The target is a four helix bundle protein.

Target sequence: MTTINKFEKLEIWQEAQLLAKEIHLISKETELKTNFRFKEQIKSSSGSMMDNIAEGFETDGNIEFGQFLSIAKGSVGKCRSQIYRLYDYEYISEDKFVELKNKYENLSDRIIKNFIAYLNKKDFKGTNFQ

Starting nanobody, numbered sequentially along its chain: QVQLVESGGGLVQAGGSLRLSCAASGSITGIIFMGWYRQAPGKQRELVAAILFTGVLIYGDFVKGRFTISRGNAKNTVYLQMNSLSVEDTAVYYCAAFAKDASGRTRLYWGQGTQVTVSS

A model of the two together, with the target as the first chain:
């Protein structure tokens, strides 16, 4: 009877964390650093997907978890749209654009897969994805 | 309001086949996934099969190729073809849909369940 009670072990959270870090680095090291309104928008979106995955994991009940994961998925879609703007404004290379676009697409599917697996559980408190 | 209606359950001999269907009705603006879960007395609910809006299929480990989920021509309809049934498949089968309604909120919907009983 081993229970995993840490959202940090969730692969979807780990990928969201890595992507948020990449956005942070882009915001510091490219011309995005001077586009303050867009920078705030994309940092908010990338942080929101991490935070909603974590909050969903800590929340009891299928309905509440589903709601947080739906918000996280929406934030992933927003970030994917913003990756196009990073490329169109020439803040990132084509190779980086393709890399990030693919990572966000994969994350969206994996969020759904995690929710599908979560619905197998009887005990929702602290046992998500066991 | 969104409703899920299952049909196709019943009593079947071991080795037999059944086809379950589920239709989602109401004000649906988008479906993220639809699928089937089952629950036998005294056991936890477990995934049988799911289909994502992208077409990706997911099956529970116990299915072992015996069941096939498919999407109907009518949107918001899924089928579960169950072959080579055994007594261990006896359970209530629930349709589930993770879908956006007219209010713009994404919600999880469950059907009332359909009993599948496999006799030896």
């Amino acid at each position: 009877m081993t229970t995993i009670n840490k959202f940090e072990k969730l692969e979807i959270w780990q990928e969201a964390q890595l992507l948020a870090k990449e956005i942070h680095l882009i915001s510091k090291e490219t011309e995005l650093k001077t586009n303050f309104r867009f920078k705030e928008q994309i940092k908010s979106s990338s942080g929101s997907m991490m935070d909603n995955i974590a909050e969903g994991f800590e929340t009891d009940g299928n309905i509440e978890f589903g709601q947080f994961l739906s918000i996280a998925k929406g934030s992933v879609g927003k970030c994917r749209s913003q990756i196009y703007r990073l490329y169109d404004y020439e803040y990132i290379s084509e190779d980086k654009f393709v890399e990030l676009k693919n990572k966000y697409e994969n994350l969206s599917d994996r969020i759904i897969k995690n929710f599908i697996a979560y619905l197998n559980k009887k005990d929702f408190k602290g046992t998500n994805f066991q | 309001q969104v409703q899920l209606v299952e049909s196709g359950g019943g009593l079947v001999q071991a080795g037999g086949s059944l086809r379950l269907s589920c239709a989602a009705s109401g004000s649906i603006t988008g479906i993220i996934f639809m699928g089937w879960y089952r629950q036998a007395p005294g056991k936890q609910r477990e995934l049988v099969a799911a289909i994502l809006f992208t077409g990706v299929l997911i099956y529970g480990d116990f299915v072992k190729g015996r069941f096939t989920i498919s999407r109907g021509n009518a949107k918001n309809t899924v089928y579960l073809q169950m072959n080579s049934l055994s007594v261990e498949d006896t359970a209530v089968y629930y349709c589930a849909a993770f879908a956006k309604d007219a209010s713009g909120r994404t919600r999880l919907y469950w059907g009332q369940g359909t009993q599948v009983t496999v006799s030896s």

Every structure and outcome here is a computed prediction, and none has been confirmed by experiment.

Q: Is the nanobody with p.Ala50Val predicted to be the better binder?

A: No, it is predicted to be worse. In the starting design, Ala50 in the binder's CDR2 loop only grazes target Ile116, and with valine there is no reliable bound arrangement to inspect. The branched side chain may need more room than this spot offers. The starting design remains the template, the sequence on which the next round builds.

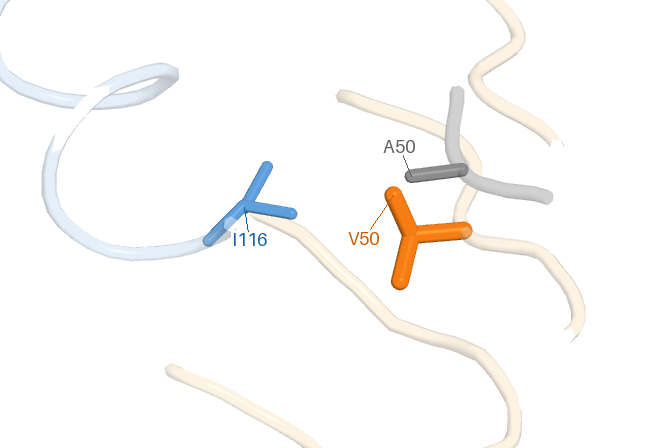
The p.Ala50Val site beside target Ile116, with the old side chain in gray, the new one in orange and the target in blue. In every panel, a dashed line is a polar contact in that particular model; the text follows the consensus of the predictions, so the two can differ.

Q: Which direction does binding move with p.Phe33Leu and p.Thr54Tyr?

A: Downward, by prediction. The binder's Phe33, in CDR1, rests against a hydrophobic patch formed by target Ile112, Phe115 and Ile116, while its Thr54, in CDR2, just reaches target Asp109. The variant cannot be placed with confidence, so the cost could lie in the lost ring, the bulky tyrosine or both. Neither substitution is kept.

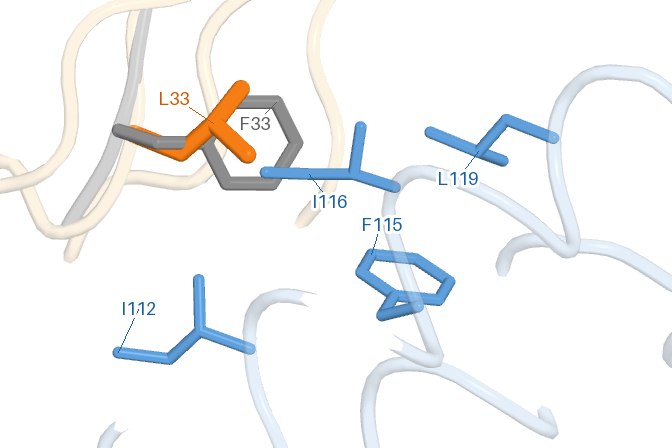
The p.Phe33Leu substitution laid onto the template's pose, with target Ile112, Phe115, Ile116 and Leu119.

Q: Would p.Leu52Lys disrupt binding to the target?

A: Yes, binding is predicted to weaken. The binder's Leu52, in CDR2, lies against target Ile112, a pairing of nonpolar side chains. The lysine variant yields no dependable complex, plausibly because a charge is costly to bury against isoleucine. Leucine stays.

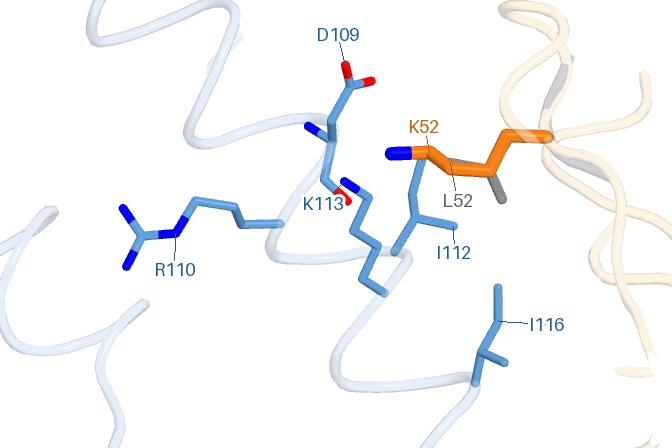
The p.Leu52Lys substitution overlaid on the template's pose, near target Asp109, Arg110, Ile112, Lys113 and Ile116.

Q: Is the p.Phe98Trp variant predicted to be the better binder here?

A: Yes, it is predicted to be better. The binder's Phe98, in CDR3, contacts target Gly66 and Phe115. Tryptophan keeps these partners and also reaches target Leu69, Ser70 and Ile112. Glycine leaves open space on a helix surface, and the larger ring system probably fills that region more completely while spanning neighboring helices. This variant becomes the template.

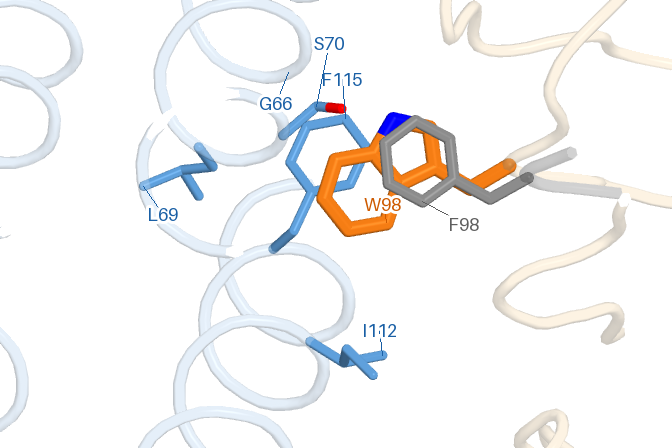
The p.Phe98Trp site among target Gly66, Leu69, Ser70, Ile112 and Phe115.

Q: Which way does binding move with p.Phe33Asp?

A: Sharply downward in the prediction. The template's Phe33 leans on target Ile116, whereas the aspartate variant finds no convincing position on the target. A short, charged side chain that favors water is likely a poor replacement for a ring on this oily surface. The substitution is dropped.

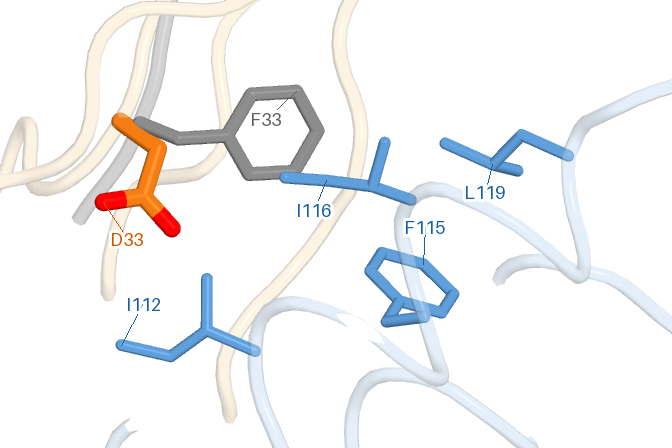
The p.Phe33Asp substitution superimposed on the template's pose, with target Ile112, Phe115, Ile116 and Leu119.

Q: Would p.Ile32Asp disrupt binding to the target?

A: No, predicted binding looks undisturbed. The binder's Ile32, in CDR1, touches target Ile112. Aspartate preserves that contact and forms a salt bridge with target Lys73, while binder Leu52 gains contact with target Lys113. The charge pair may only repay the cost of drawing its partners out of water. With no clear gain, the template keeps isoleucine.

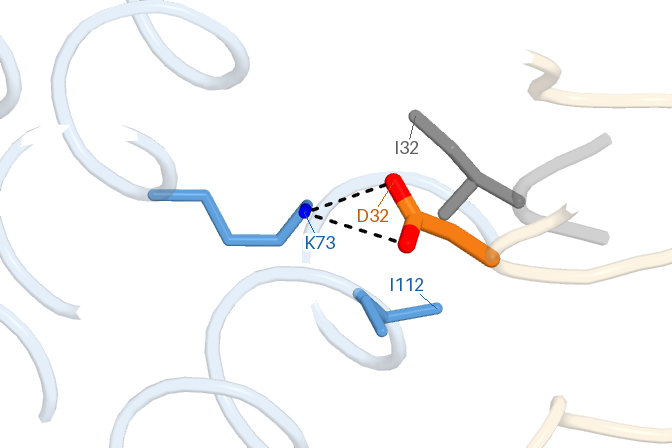
The p.Ile32Asp site with target Lys73 and Ile112.

Q: Do p.Leu52Asp and p.Phe53Tyr together make a better predicted binder?

A: No, they make a far worse one by prediction. Both of these CDR2 residues sit against target Ile112 in the template, and the variant has no trustworthy bound structure. Bringing a carboxylate and a hydroxyl toward a nonpolar side chain is a plausible cause, though this round cannot separate their effects. Both are set aside.

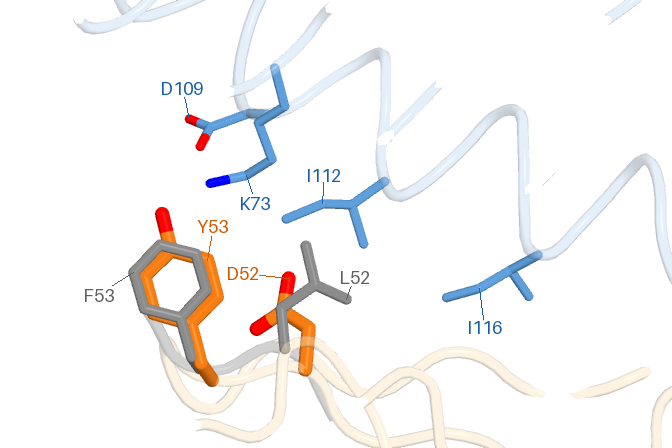
The p.Leu52Asp and p.Phe53Tyr sites with target Lys73, Asp109, Ile112 and Ile116.

Q: Which direction does binding take with p.Trp98Val?

A: It is predicted to fall steeply. The binder's Trp98 covers target Gly66, Leu69, Ser70, Ile112 and Phe115, and with valine the nanobody's placement becomes uncertain. Valine is hydrophobic too, but it is presumably much too short to span that surface. Tryptophan is retained.

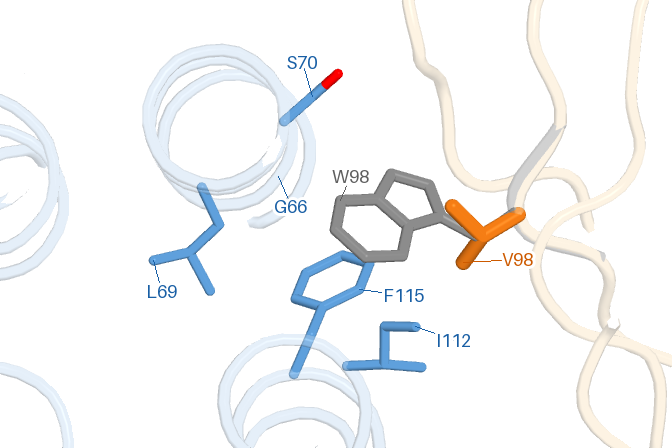
The p.Trp98Val substitution laid onto the template's pose, with target Gly66, Leu69, Ser70, Ile112 and Phe115.

Q: Would p.Thr54Gln with p.Thr106Arg disrupt binding?

A: Yes, predicted binding is severely disrupted. The binder's Thr54 only brushes target Asp109, but its Thr106, in CDR3, nestles against target Ser70 and hydrogen bonds to it. No reliable complex emerges for the variant. Longer side chains may overshoot these nearby partners, although either substitution could be responsible. The template is unchanged.

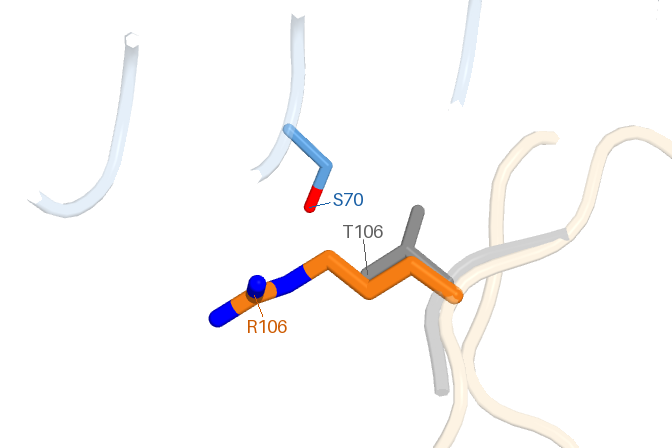
The p.Thr106Arg substitution overlaid on the template's pose, beside target Ser70.

Q: Is a variant with p.Arg105Glu and p.Tyr109Gln predicted to bind better?

A: No, it is predicted to bind far worse. In the binder's CDR3, Arg105 makes only glancing contact with target Gln67, and Tyr109 has no consistent partner on the target. The variant cannot be positioned reliably, and these sparse contacts do not explain so large a loss. The charge reversal or the missing ring might alter the loop's shape. Neither is carried forward.

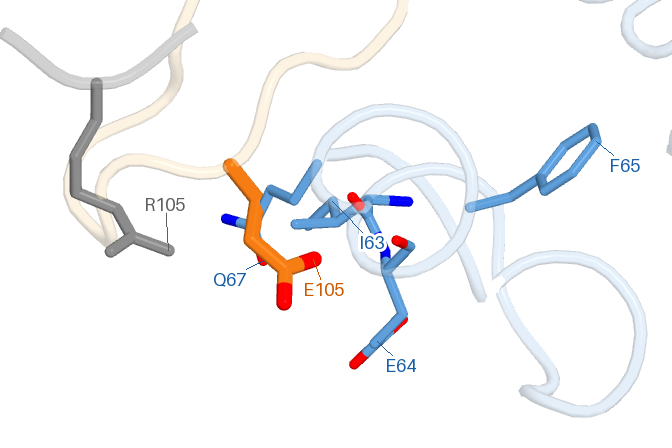
The p.Arg105Glu substitution superimposed on the template's pose, near target Ile63, Glu64, Phe65 and Gln67.

Q: Which way does binding go with p.Ile32Tyr and p.Leu108Trp?

A: Far downward, according to the prediction. The binder's Ile32 meets target Ile112, and its Leu108, in CDR3, fits against target Phe115 and Leu119. With large aromatics at both positions, no credible bound arrangement appears. Crowding at one or both sites is a reasonable guess, and the template keeps its smaller residues.

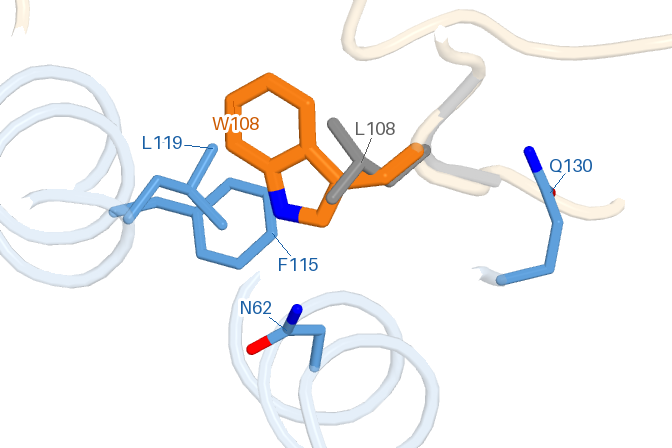
The p.Leu108Trp substitution laid onto the template's pose, with target Asn62, Phe115, Leu119 and Gln130.

Q: Would p.Thr54Ser with p.Ile58Met disrupt binding?

A: No, the pair enhances predicted binding. Where the binder's Thr54 scarcely met target Asp109, Ser54 forms a hydrogen bond to it. Further along CDR2, Met58 keeps isoleucine's contact with target Lys113 and extends to target Ile116. Binder Leu52 also comes to rest against target Asp109. Both substitutions remove a branch near the backbone, which may help the side chains settle, but neither can be credited alone. Both enter the template.

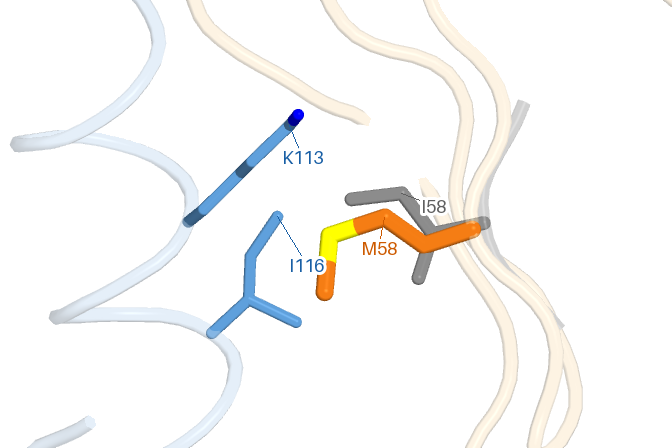
The p.Ile58Met site with target Lys113 and Ile116.

Q: Is the p.Val56Ser variant predicted to be the better binder?

A: Yes, the prediction improves. The binder's Val56, in CDR2, merely skims target Asp109 and Lys113. Serine hydrogen bonds to that aspartate, and binder Leu52 picks up contact with target Lys113. A small hydroxyl group seems to suit this charged edge of the site better than valine's methyl groups. Ser56 joins the template.

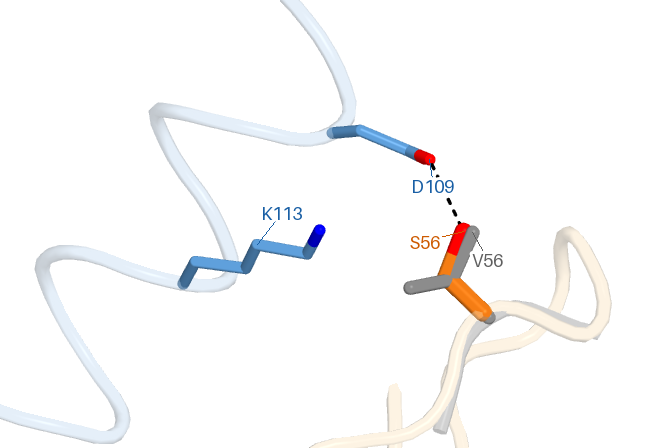
The p.Val56Ser site with target Asp109 and Lys113.

Q: Which direction does binding move with p.Phe33His?

A: Strongly downward, as computed. The binder's Phe33 lies on target Ile112 and Ile116, and the histidine variant has no well-defined place on the target. Histidine retains a ring but is smaller and more polar. Together with the aspartate result, this suggests that the position needs a substantial nonpolar surface. Phenylalanine stays.

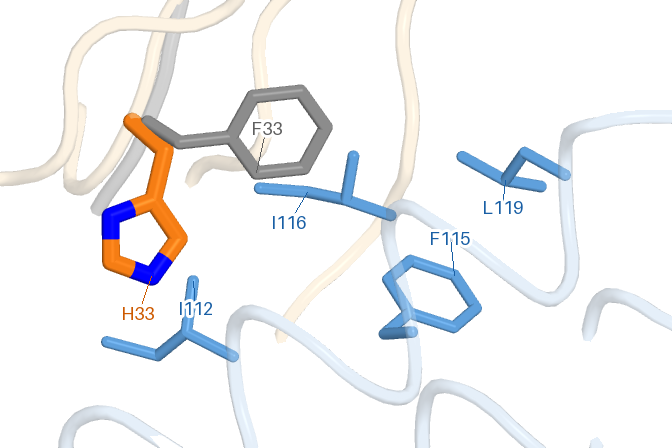
The p.Phe33His substitution overlaid on the template's pose, with target Ile112, Phe115, Ile116 and Leu119.

Q: Would p.Leu52Phe disrupt binding to the target?

A: Yes, a large loss is predicted. In this template, the binder's Leu52 is tucked among target Asp109, Ile112, Lys113 and Ile116. Phenylalanine is also nonpolar, yet it gives no dependable complex, perhaps because its rigid ring does not fit. Since lysine also fares worse, both shape and chemistry appear to matter here. Leucine is retained.

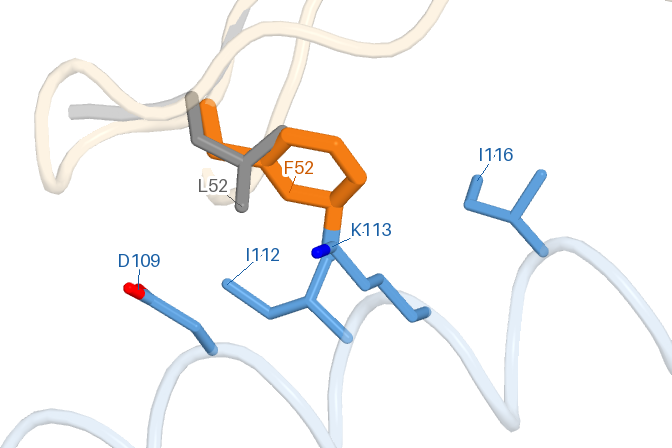
The p.Leu52Phe site among target Asp109, Ile112, Lys113 and Ile116.

Q: Is the variant carrying p.Ile32Asp and p.Trp98His predicted to bind better?

A: No, it is predicted to be worse. The binder's Asp32 keeps isoleucine's contacts with target Lys73 and Ile112 and adds a salt bridge to the lysine. Its His98 still meets target Gly66 and Phe115 but gives up Leu69, Ser70 and Ile112, while binder Phe33 gains target Phe115 and Leu119. Because p.Ile32Asp alone is about neutral on an earlier template, the smaller ring is the likelier cause. Neither substitution is adopted.

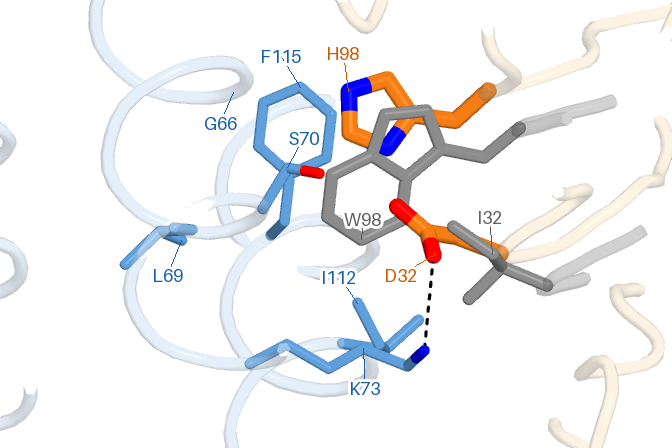
The p.Ile32Asp and p.Trp98His sites with target Gly66, Leu69, Ser70, Lys73, Ile112 and Phe115.

Q: Where does binding go with p.Phe33Leu and p.Thr106Ile?

A: A long way down in the prediction. The template's Phe33 covers target Ile112 and Ile116, and its Thr106 hydrogen bonds to target Ser70. Leucine lacks the flat ring, and isoleucine has no hydroxyl to offer. Either loss could matter, but the variant's bound structure is too uncertain to say which does. The template stands.

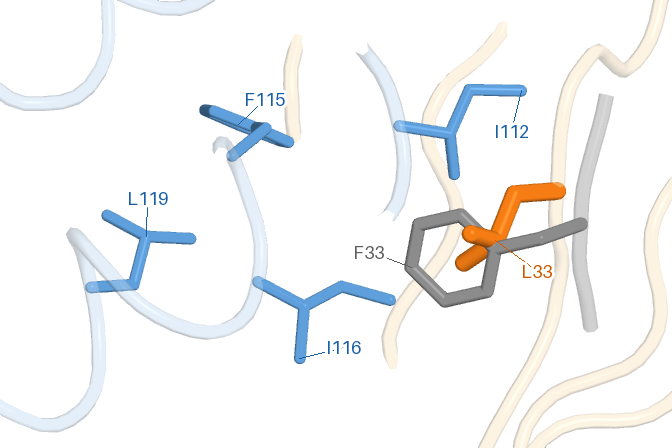
The p.Phe33Leu site with target Ile112, Phe115, Ile116 and Leu119.

Q: Would p.Trp98Leu disrupt binding to the target?

A: Yes, predicted binding suffers greatly. The binder's Leu98 holds on to target Phe115 but loses Gly66, Leu69, Ser70 and Ile112. Elsewhere, binder Phe33 gains target Phe115, and binder Ser56 switches its hydrogen bond from target Asp109 to Lys113. As with valine, an aliphatic side chain seems unable to stand in for a broad ring. Tryptophan stays.

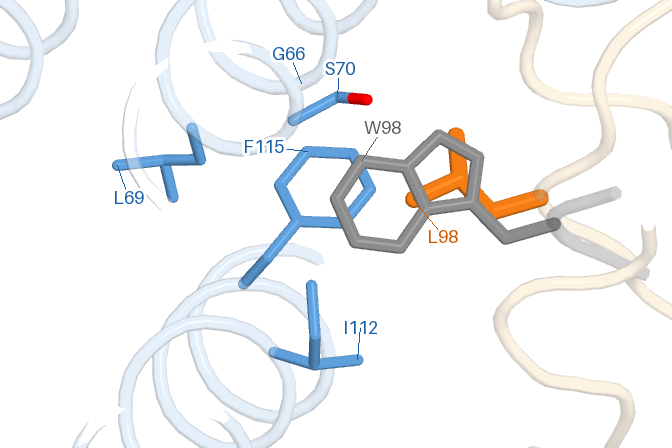
The p.Trp98Leu site among target Gly66, Leu69, Ser70, Ile112 and Phe115.

The highest-ranked design in the series carries p.Thr54Ser, p.Val56Ser, p.Ile58Met and p.Phe98Trp. It is predicted to bind far better than the starting nanobody, and confidence in its modelled interface is moderate.

Final sequence: QVQLVESGGGLVQAGGSLRLSCAASGSITGIIFMGWYRQAPGKQRELVAAILFSGSLMYGDFVKGRFTISRGNAKNTVYLQMNSLSVEDTAVYYCAAWAKDASGRTRLYWGQGTQVTVSS

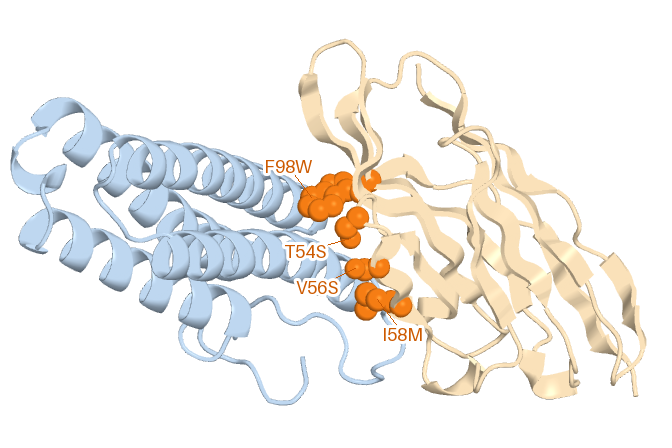
The whole final complex, with the target in pale blue, the binder in pale orange and the side chains that differ from the start as orange spheres.

The predictions favor a binder that covers the target's hydrophobic stripe of Ile112, Phe115, Ile116 and Leu119 with closely fitting side chains. Binder position 98 does best with a broad aromatic that also reaches the helix bearing target Gly66, Leu69 and Ser70, and tryptophan outranks every alternative tried. Phenylalanine is preferred at binder position 33, leucine at 52 and the small alanine at 50. The binder's Met58 and Leu108 extend this cover, though both positions are tested only in paired substitutions.

Around the stripe, the predictions favor short hydroxyl side chains: binder Ser54 and Ser56 toward target Asp109, and binder Thr106 toward target Ser70. Of these, only Ser56 is tested alone. Binder position 32, near target Lys73, accepts isoleucine or aspartate. The binder's framework residues Tyr37, Gln44, Arg45 and Leu47 contact the target between Ile116 and Lys122, but they are never varied, so their preferences remain open.

On the binder, the predictions argue against polar or charged residues at 33, a charge or an aromatic ring at 52, branching at 50 and smaller side chains at 98. Paired substitutions also suggest caution in changing its Arg105, Thr106, Leu108 and Tyr109, even where direct contact with the target is slight or absent.